# Designing a minibinder against COP9 signalosome complex subunit 3-like

The target is COP9 signalosome complex subunit 3-like, from Bilateria, possibly a single domain of it.

Target sequence: AITTPAMAVSHIMLESYKKYILVSLILLGKVQQLPKYTSQIVGRFIKPLSNAYHELAQVYATNKPSELRNLVNKHSEMFNRDNNMGLVKQCLSSLYKKNIQRLTKVRRLLLGFWHHCSSEG

Starting binder sequence: SDSEEIMAELEALMEELNELEIDLNAIIKELYKEIKKEKDKEKRKEIRKKIKIRKKQRKMLNKLMKEVEELMKEVAEFQ

In silico complex, binder last:
Amino acid sequence: AITTPAMAVSHIMLESYKKYILVSLILLGKVQQLPKYTSQIVGRFIKPLSNAYHELAQVYATNKPSELRNLVNKHSEMFNRDNNMGLVKQCLSSLYKKNIQRLTKVRRLLLGFWHHCSSEG
Amino acid sequence: SDSEEIMAELEALMEELNELEIDLNAIIKELYKEIKKEKDKEKRKEIRKKIKIRKKQRKMLNKLMKEVEELMKEVAEFQ
Repeated sequence: AITTPAMAVSHIMLESYKKYILVSLILLGKVQQLPKYTSQIVGRFIKPLSNAYHELAQVYATNKPSELRNLVNKHSEMFNRDNNMGLVKQCLSSLYKKNIQRLTKVRRLLLGFWHHCSSEG
Repeated sequence: SDSEEIMAELEALMEELNELEIDLNAIIKELYKEIKKEKDKEKRKEIRKKIKIRKKQRKMLNKLMKEVEELMKEVAEFQ
């Protein structure tokens, strides 16, 4: 087999990009814009090879845990081959936590409504 | 593990919501007893307004409880 420096760099960049997506979702709940120079290289050479990770980010944004779980199951063999299933599961856990926070906030608003309605508002 | 912690948080939230439901049902029951005994027209009107508000709160609480249950099912399946 023939390995060139350009192929080694492309592989390193691809693996780094996949993990960047996953860590961004875990920590920030979204994928941040990359610097312009990096974004041009990523868009041209890397993004076409990482479609499952883009799907993960897109479905994560819907805030629908069952849809994200189904996507994870759909691509589970690939995530495992990439040695990324651990980070992918952390993305799902982060979405569960985000939903708990939303439901807890709804509870607080309900309790506030409860008290204010006793005084007419 | 993360999933065990997440499930524990959901179970604690659900327990709190169940206790709130019990309290709310008791409040509504007492309001119905109060309106049954009250003969003054204006006081009955006020009690009826309170009942309507508490029933709306119960509907909102039950919807929240359903959302928590659905999330618990998703977390349990992922484990």

All structures and binding effects here are computed rather than measured, and may be mistaken.

## L64Y

What does L64Y, in the binder's second helix, do? Computed binding goes down. The leucine rests against the target's L103, V106 and R107, whereas the tyrosine variant has no reliable placement. A rigid ring with a polar tip may fit poorly among these side chains. The starting design remains the incumbent.

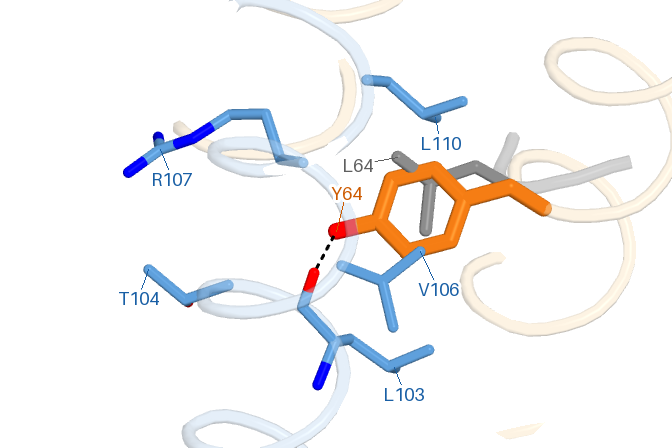
L64Y beside the target's L103, V106 and R107, with the old side chain gray, the new one orange and target residues blue. Throughout, dashed lines are the polar contacts of just the one model drawn; the discussion ignores those that don't recur across predictions.

## D2E

How does D2E, near the start of the first helix, fare? It is predicted to be tolerated. Both acids form a salt bridge with the target's K97, and the longer glutamate also leans on that lysine. The extra contact brings no evident benefit, so D2 stays.

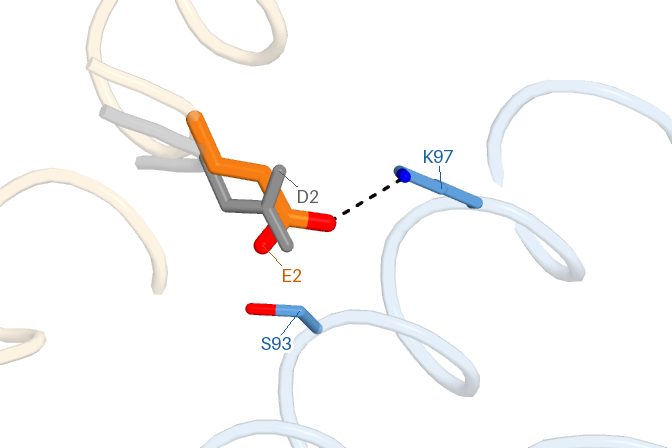
D2E with the target's S93 and K97.

## Q57E

What follows from Q57E in the second helix? The variant scores below the incumbent. Glutamine lies against the target's F113 and W114, but with glutamate the binder's position becomes uncertain. The two side chains are similar in shape, which suggests that a negative charge is unwelcome beside these aromatic rings.

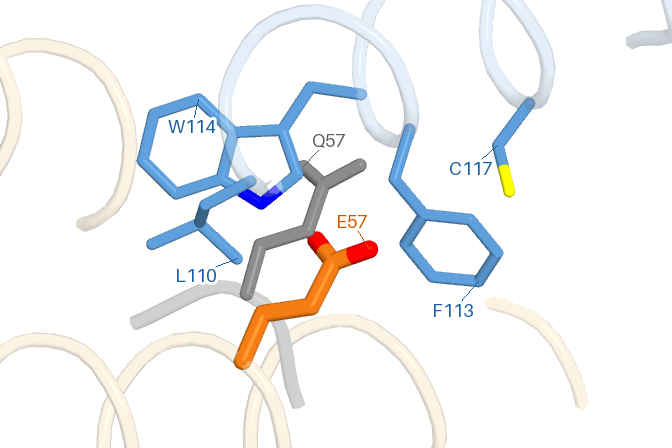
Q57E near the target's F113 and W114.

## Q57G

And Q57G, at the same position? Computed binding holds about level. Glycine gives up the packing on the target's F113 and W114, and only grazes L110 and W114. Glutamine's contacts therefore seem dispensable, and glutamate probably suffers from the charge it adds. Q57 is retained.

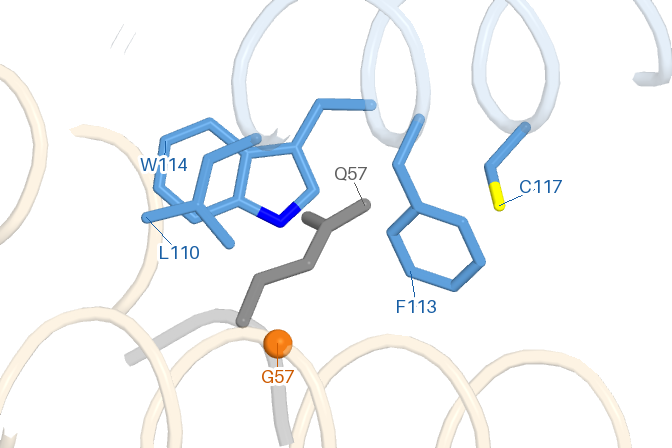
Q57G near the target's L110, F113 and W114.

## L64M

How does the second helix take L64M? The replacement is predicted to be damaging. Methionine still meets the target's V106 and R107 but misses L103. Elsewhere, the binder's Q57 and E74 gain contacts, while its L13, M60 and L71 lose their packing on the target's R107, L110 and P65, respectively. With tyrosine also doing worse, this site appears to favor leucine's compact, branched shape over a ring or a flexible chain.

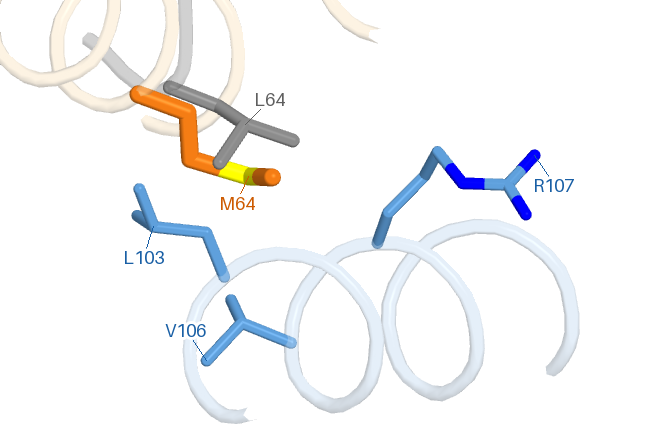
L64M with the target's L103, V106 and R107.

## E74V

What is the effect of E74V, late in the second helix? The variant scores alongside the incumbent. Glutamate touches the target's S66, forms a salt bridge with R69 and has a hydrogen bond to Y96 involving the backbone. Valine instead packs against the target's P65, S66 and Y96, and the binder's F78 loses contact with Y96. Nonpolar packing may roughly offset the lost polar bonds. E74 stays.

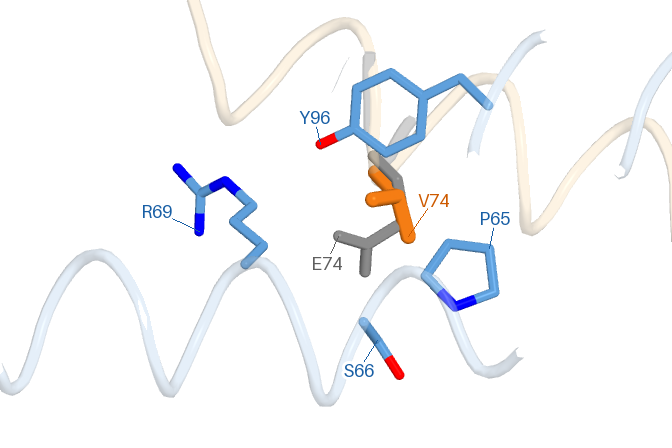
E74V among the target's P65, S66, R69 and Y96.

## V75F

Next door in that helix, what does V75F do? Computed binding is essentially unchanged. Valine and phenylalanine both rest on the target's Y96. The binder's E9 picks up the target's I100, while its F78 lets go of K89. There seems to be room for a ring but no reward for it, and V75 stays.

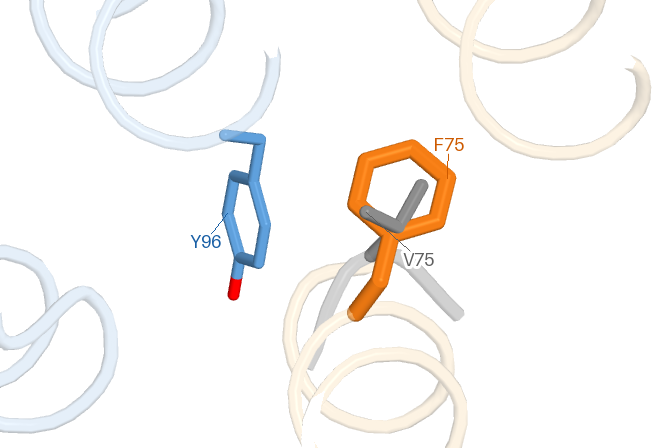
V75F beside the target's Y96.

## V68F

How does V68F, also in the second helix, compare with the incumbent? It scores below it. Valine only brushes the target's L103, and the phenylalanine variant yields no dependable arrangement of the two chains. A light contact need not mean spare room: the ring may crowd the target or the binder's own helices.

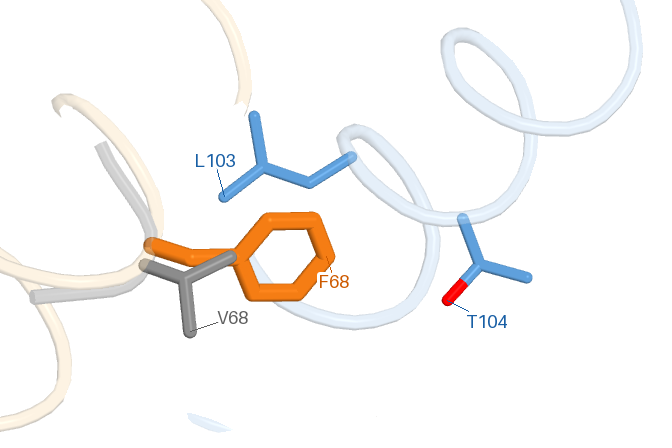
V68F near the target's L103 and T104.

## L17F

What happens with L17F in the first helix? Computed binding drops. Leucine lies against the target's R107, whose long carbon stem offers a surface for nonpolar packing. With phenylalanine, the model cannot place the binder with confidence. Rings can stack on arginine, but this one may be too bulky for the space.

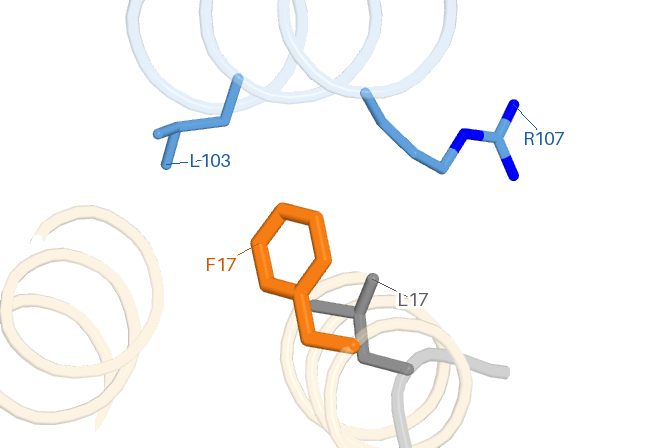
L17F with the target's L103 and R107.

## L13N

One turn earlier, what comes of L13N? It is predicted to be damaging. This leucine also packs against the target's R107, and the asparagine variant has no well-defined binding position. Asparagine is shorter, polar and less suited to a helix, any of which could unsettle the contact.

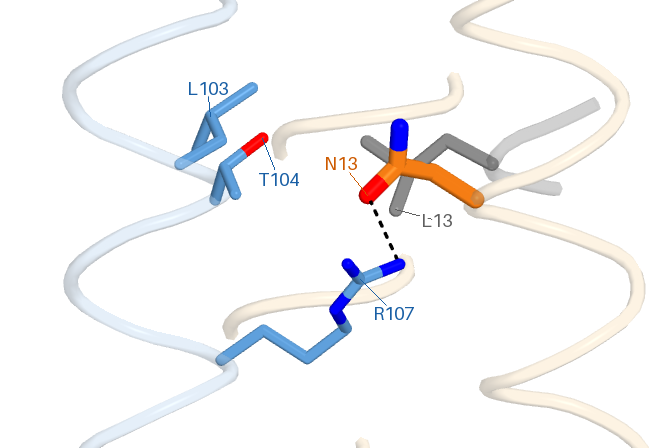
L13N near the target's L103, T104 and R107.

## L13A

What about L13A? Computed binding falls sharply. The leucine's contact with the target's R107 again gives way to an uncertain complex. Alanine suits helices well, so the likelier problem shared by both replacements is the loss of leucine's nonpolar bulk. L13 stays.

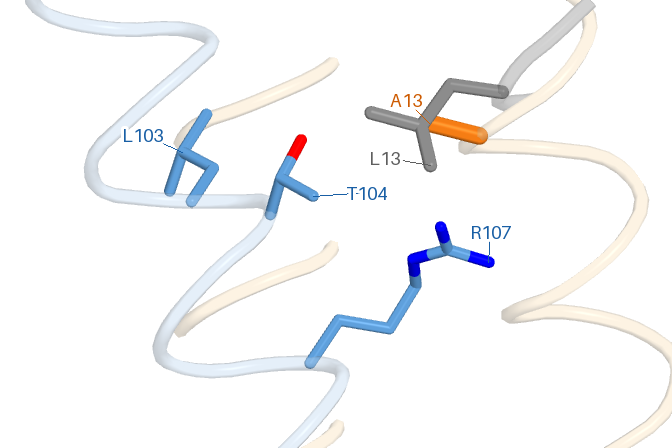
L13A near the target's L103, T104 and R107.

## E4D

How does E4D, early in the first helix, turn out? It is predicted to be tolerated. Neither acid makes a lasting contact with the target, and the charge is preserved, so little change is reasonable. The binder's distant D23 gains a contact with the target's W114, to no apparent effect. E4 stays.

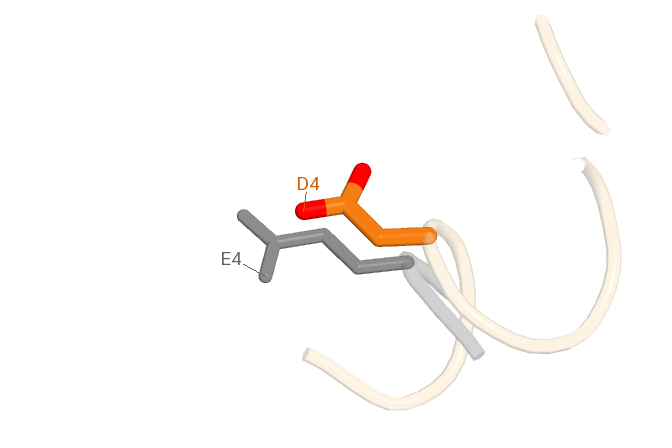
E4D, with no target residue close enough to be drawn.

## E77K

What does E77K do at the end of the second helix? Computed binding goes up. Glutamate packs against the target's R69 and forms a salt bridge with it. Lysine keeps the packing but puts a positive charge near the positive arginine, which would ordinarily be unfavorable. The contacts do not explain the gain, though the result suggests that this salt bridge is expendable. The variant becomes the incumbent, and E77K is carried forward.

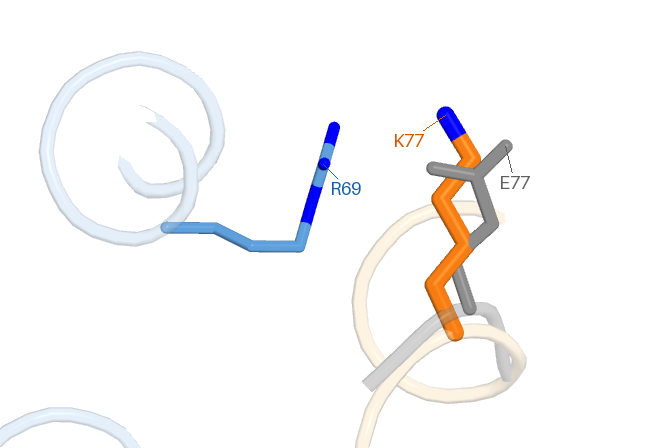
E77K beside the target's R69.

## F78H

How does F78H, in the binder's terminal loop, fare? The variant scores below the new incumbent. Phenylalanine spans the target's K89, L92 and Y96, while histidine reaches only L92 and Y96. A smaller, more polar ring probably covers this largely nonpolar patch less well.

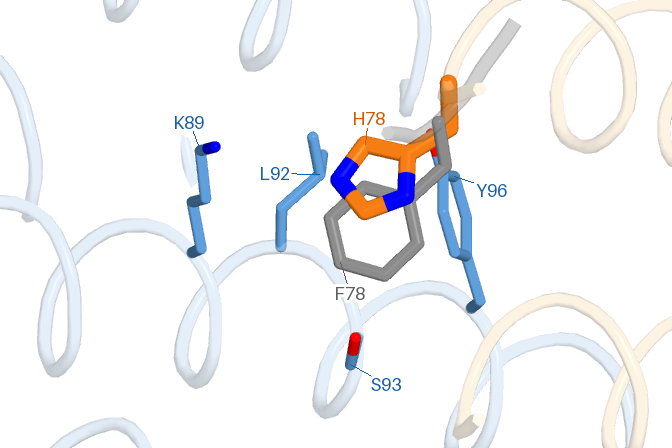
F78H among the target's K89, L92, S93 and Y96.

## R54I

What is the result of R54I in the second helix? It is predicted to be severely damaging. Arginine makes a hydrogen bond to the target's S118. Isoleucine cannot, and packs on the target's W114 instead, while the binder's L20 loses its own contact with that tryptophan. The new packing does not appear to make up for the long, charged side chain.

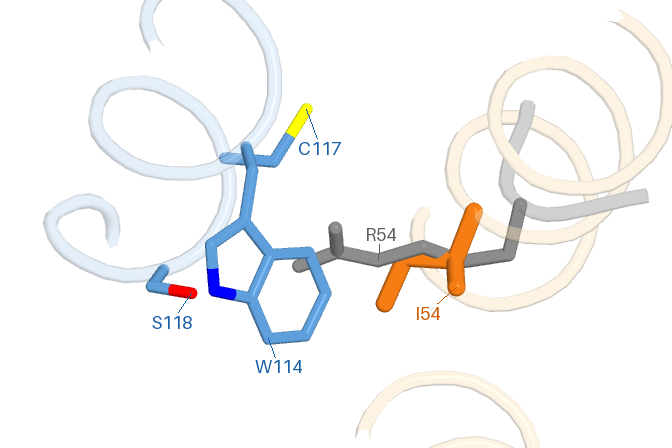
R54I near the target's W114, C117 and S118.

## R54L

And what of R54L? This variant scores far below the incumbent. Leucine cannot supply arginine's hydrogen bond to the target's S118, and the binder's placement is left in doubt. Since leucine is comfortable in helices, the two results point to a need for arginine's reach, charge or hydrogen bonding, without distinguishing among them. R54 stays.

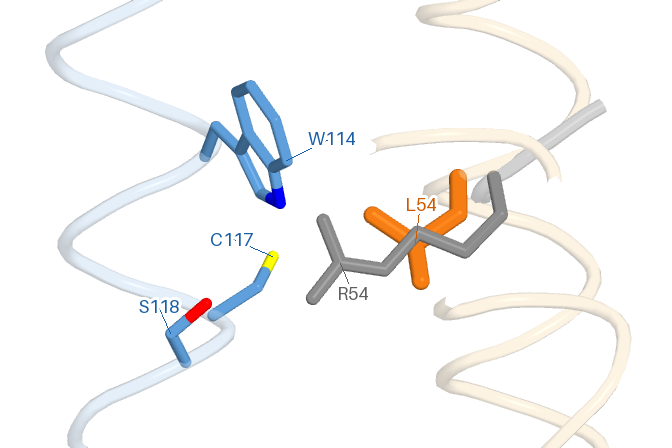
R54L near the target's W114, C117 and S118.

## L20F

Back in the first helix, what does L20F do? Computed binding hardly moves. Leucine touches the target's L111 and W114, whereas phenylalanine touches R107 and L111. The binder's E16 also gains packing on R107. This looks like an even exchange of contacts, and the replacement is not kept.

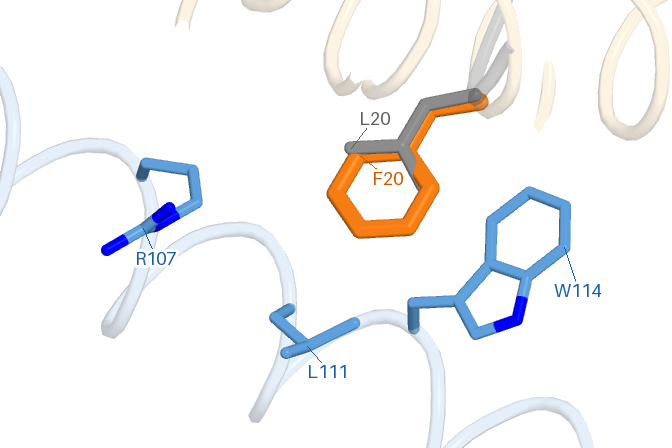
L20F with the target's R107, L111 and W114.

## L20Q

How does L20Q compare? It is predicted to be advantageous. Glutamine keeps leucine's contact with the target's W114 and gives up L111. Meanwhile, the binder's L13 gains packing on the target's L103, and its E16 on R107. The E16 contact also appears with phenylalanine, so it is unlikely to explain the gain alone. A polar residue here may let the first helix settle better around L13. L20Q joins E77K in the incumbent.

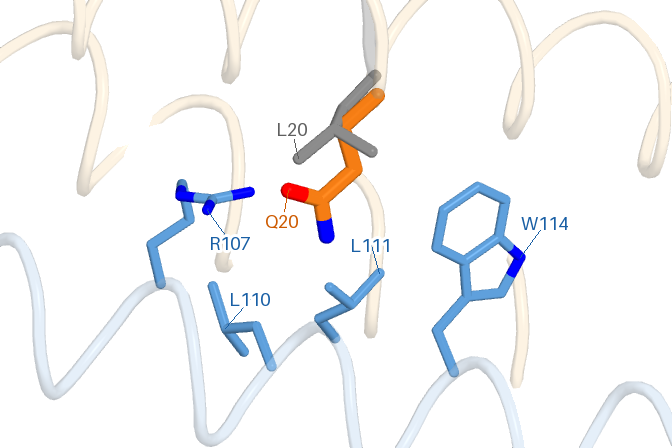
L20Q near the target's R107, L110, L111 and W114.

## I6M

What follows from I6M in the first helix? The variant scores above the incumbent. Isoleucine contacts the target's S93, Y96, K97 and I100, and methionine keeps all but S93. The binder's L13, V68 and L71 gain packing on the target's T104, L103 and I100, respectively, while its Q20 loses W114. The flexible, unbranched methionine may let both helices sit more snugly against the target's nonpolar residues. I6M is kept.

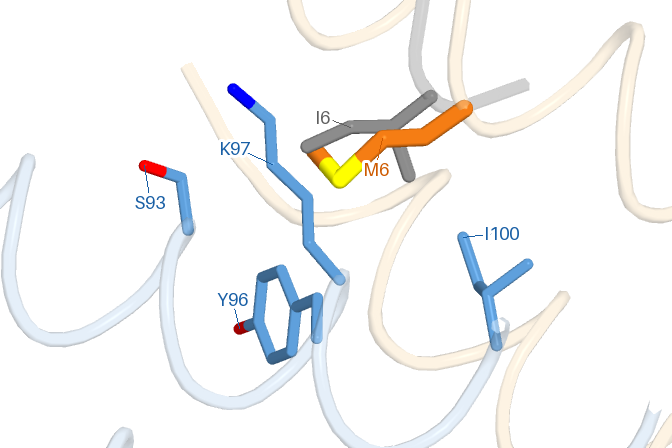
I6M among the target's S93, Y96, K97 and I100.

## The final design

The best design overall combines I6M, L20Q and E77K. It scores far above the starting design, and its interface is predicted with confidence.

Final binder sequence: SDSEEMMAELEALMEELNEQEIDLNAIIKELYKEIKKEKDKEKRKEIRKKIKIRKKQRKMLNKLMKEVEELMKEVAKFQ

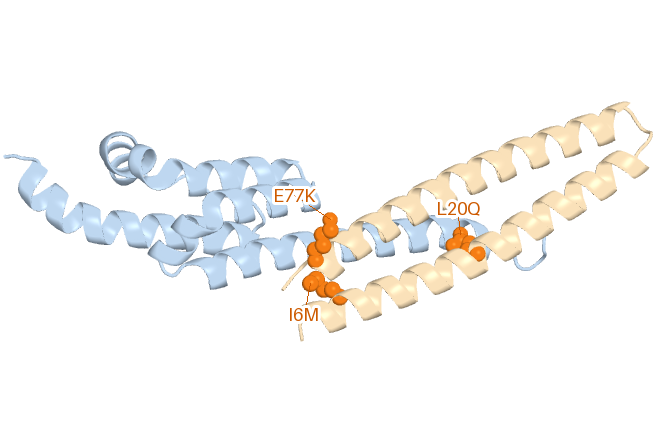
The whole final complex, with the target pale blue, the binder pale orange and the side chains that differ from the start as orange spheres.

## What this target wants from a binder

The predictions favor closely fitted aliphatic side chains along the target's helical surface from Y96 to R107. On the binder, that means leucine at 13 and 64 around the target's L103 and R107, leucine at 17 against R107, and valine at 68 beside L103. Methionine is preferred to isoleucine at 6, facing the target's Y96, K97 and I100. The binder's F78 suits the patch around the target's L92 and Y96. Its L10 and L71 also pack in this region, but are untested.

Around that core, the predictions favor glutamine at binder position 20 and lysine at 77, for reasons that remain unclear. They also favor arginine at 54 over isoleucine or leucine, although its bond to the target's S118 is not among the final contacts. The binder's D2, E16, E67 and E74 form modelled salt bridges with the target's K97, R107, R102 and R69, respectively. Even so, position 74 tolerates valine, just as 2 tolerates glutamate, 57 glycine and 75 phenylalanine.

The predictions argue against aromatic rings at binder positions 17, 64 and 68, methionine at 64, small or polar residues at 13, a negative charge at 57 and histidine at 78.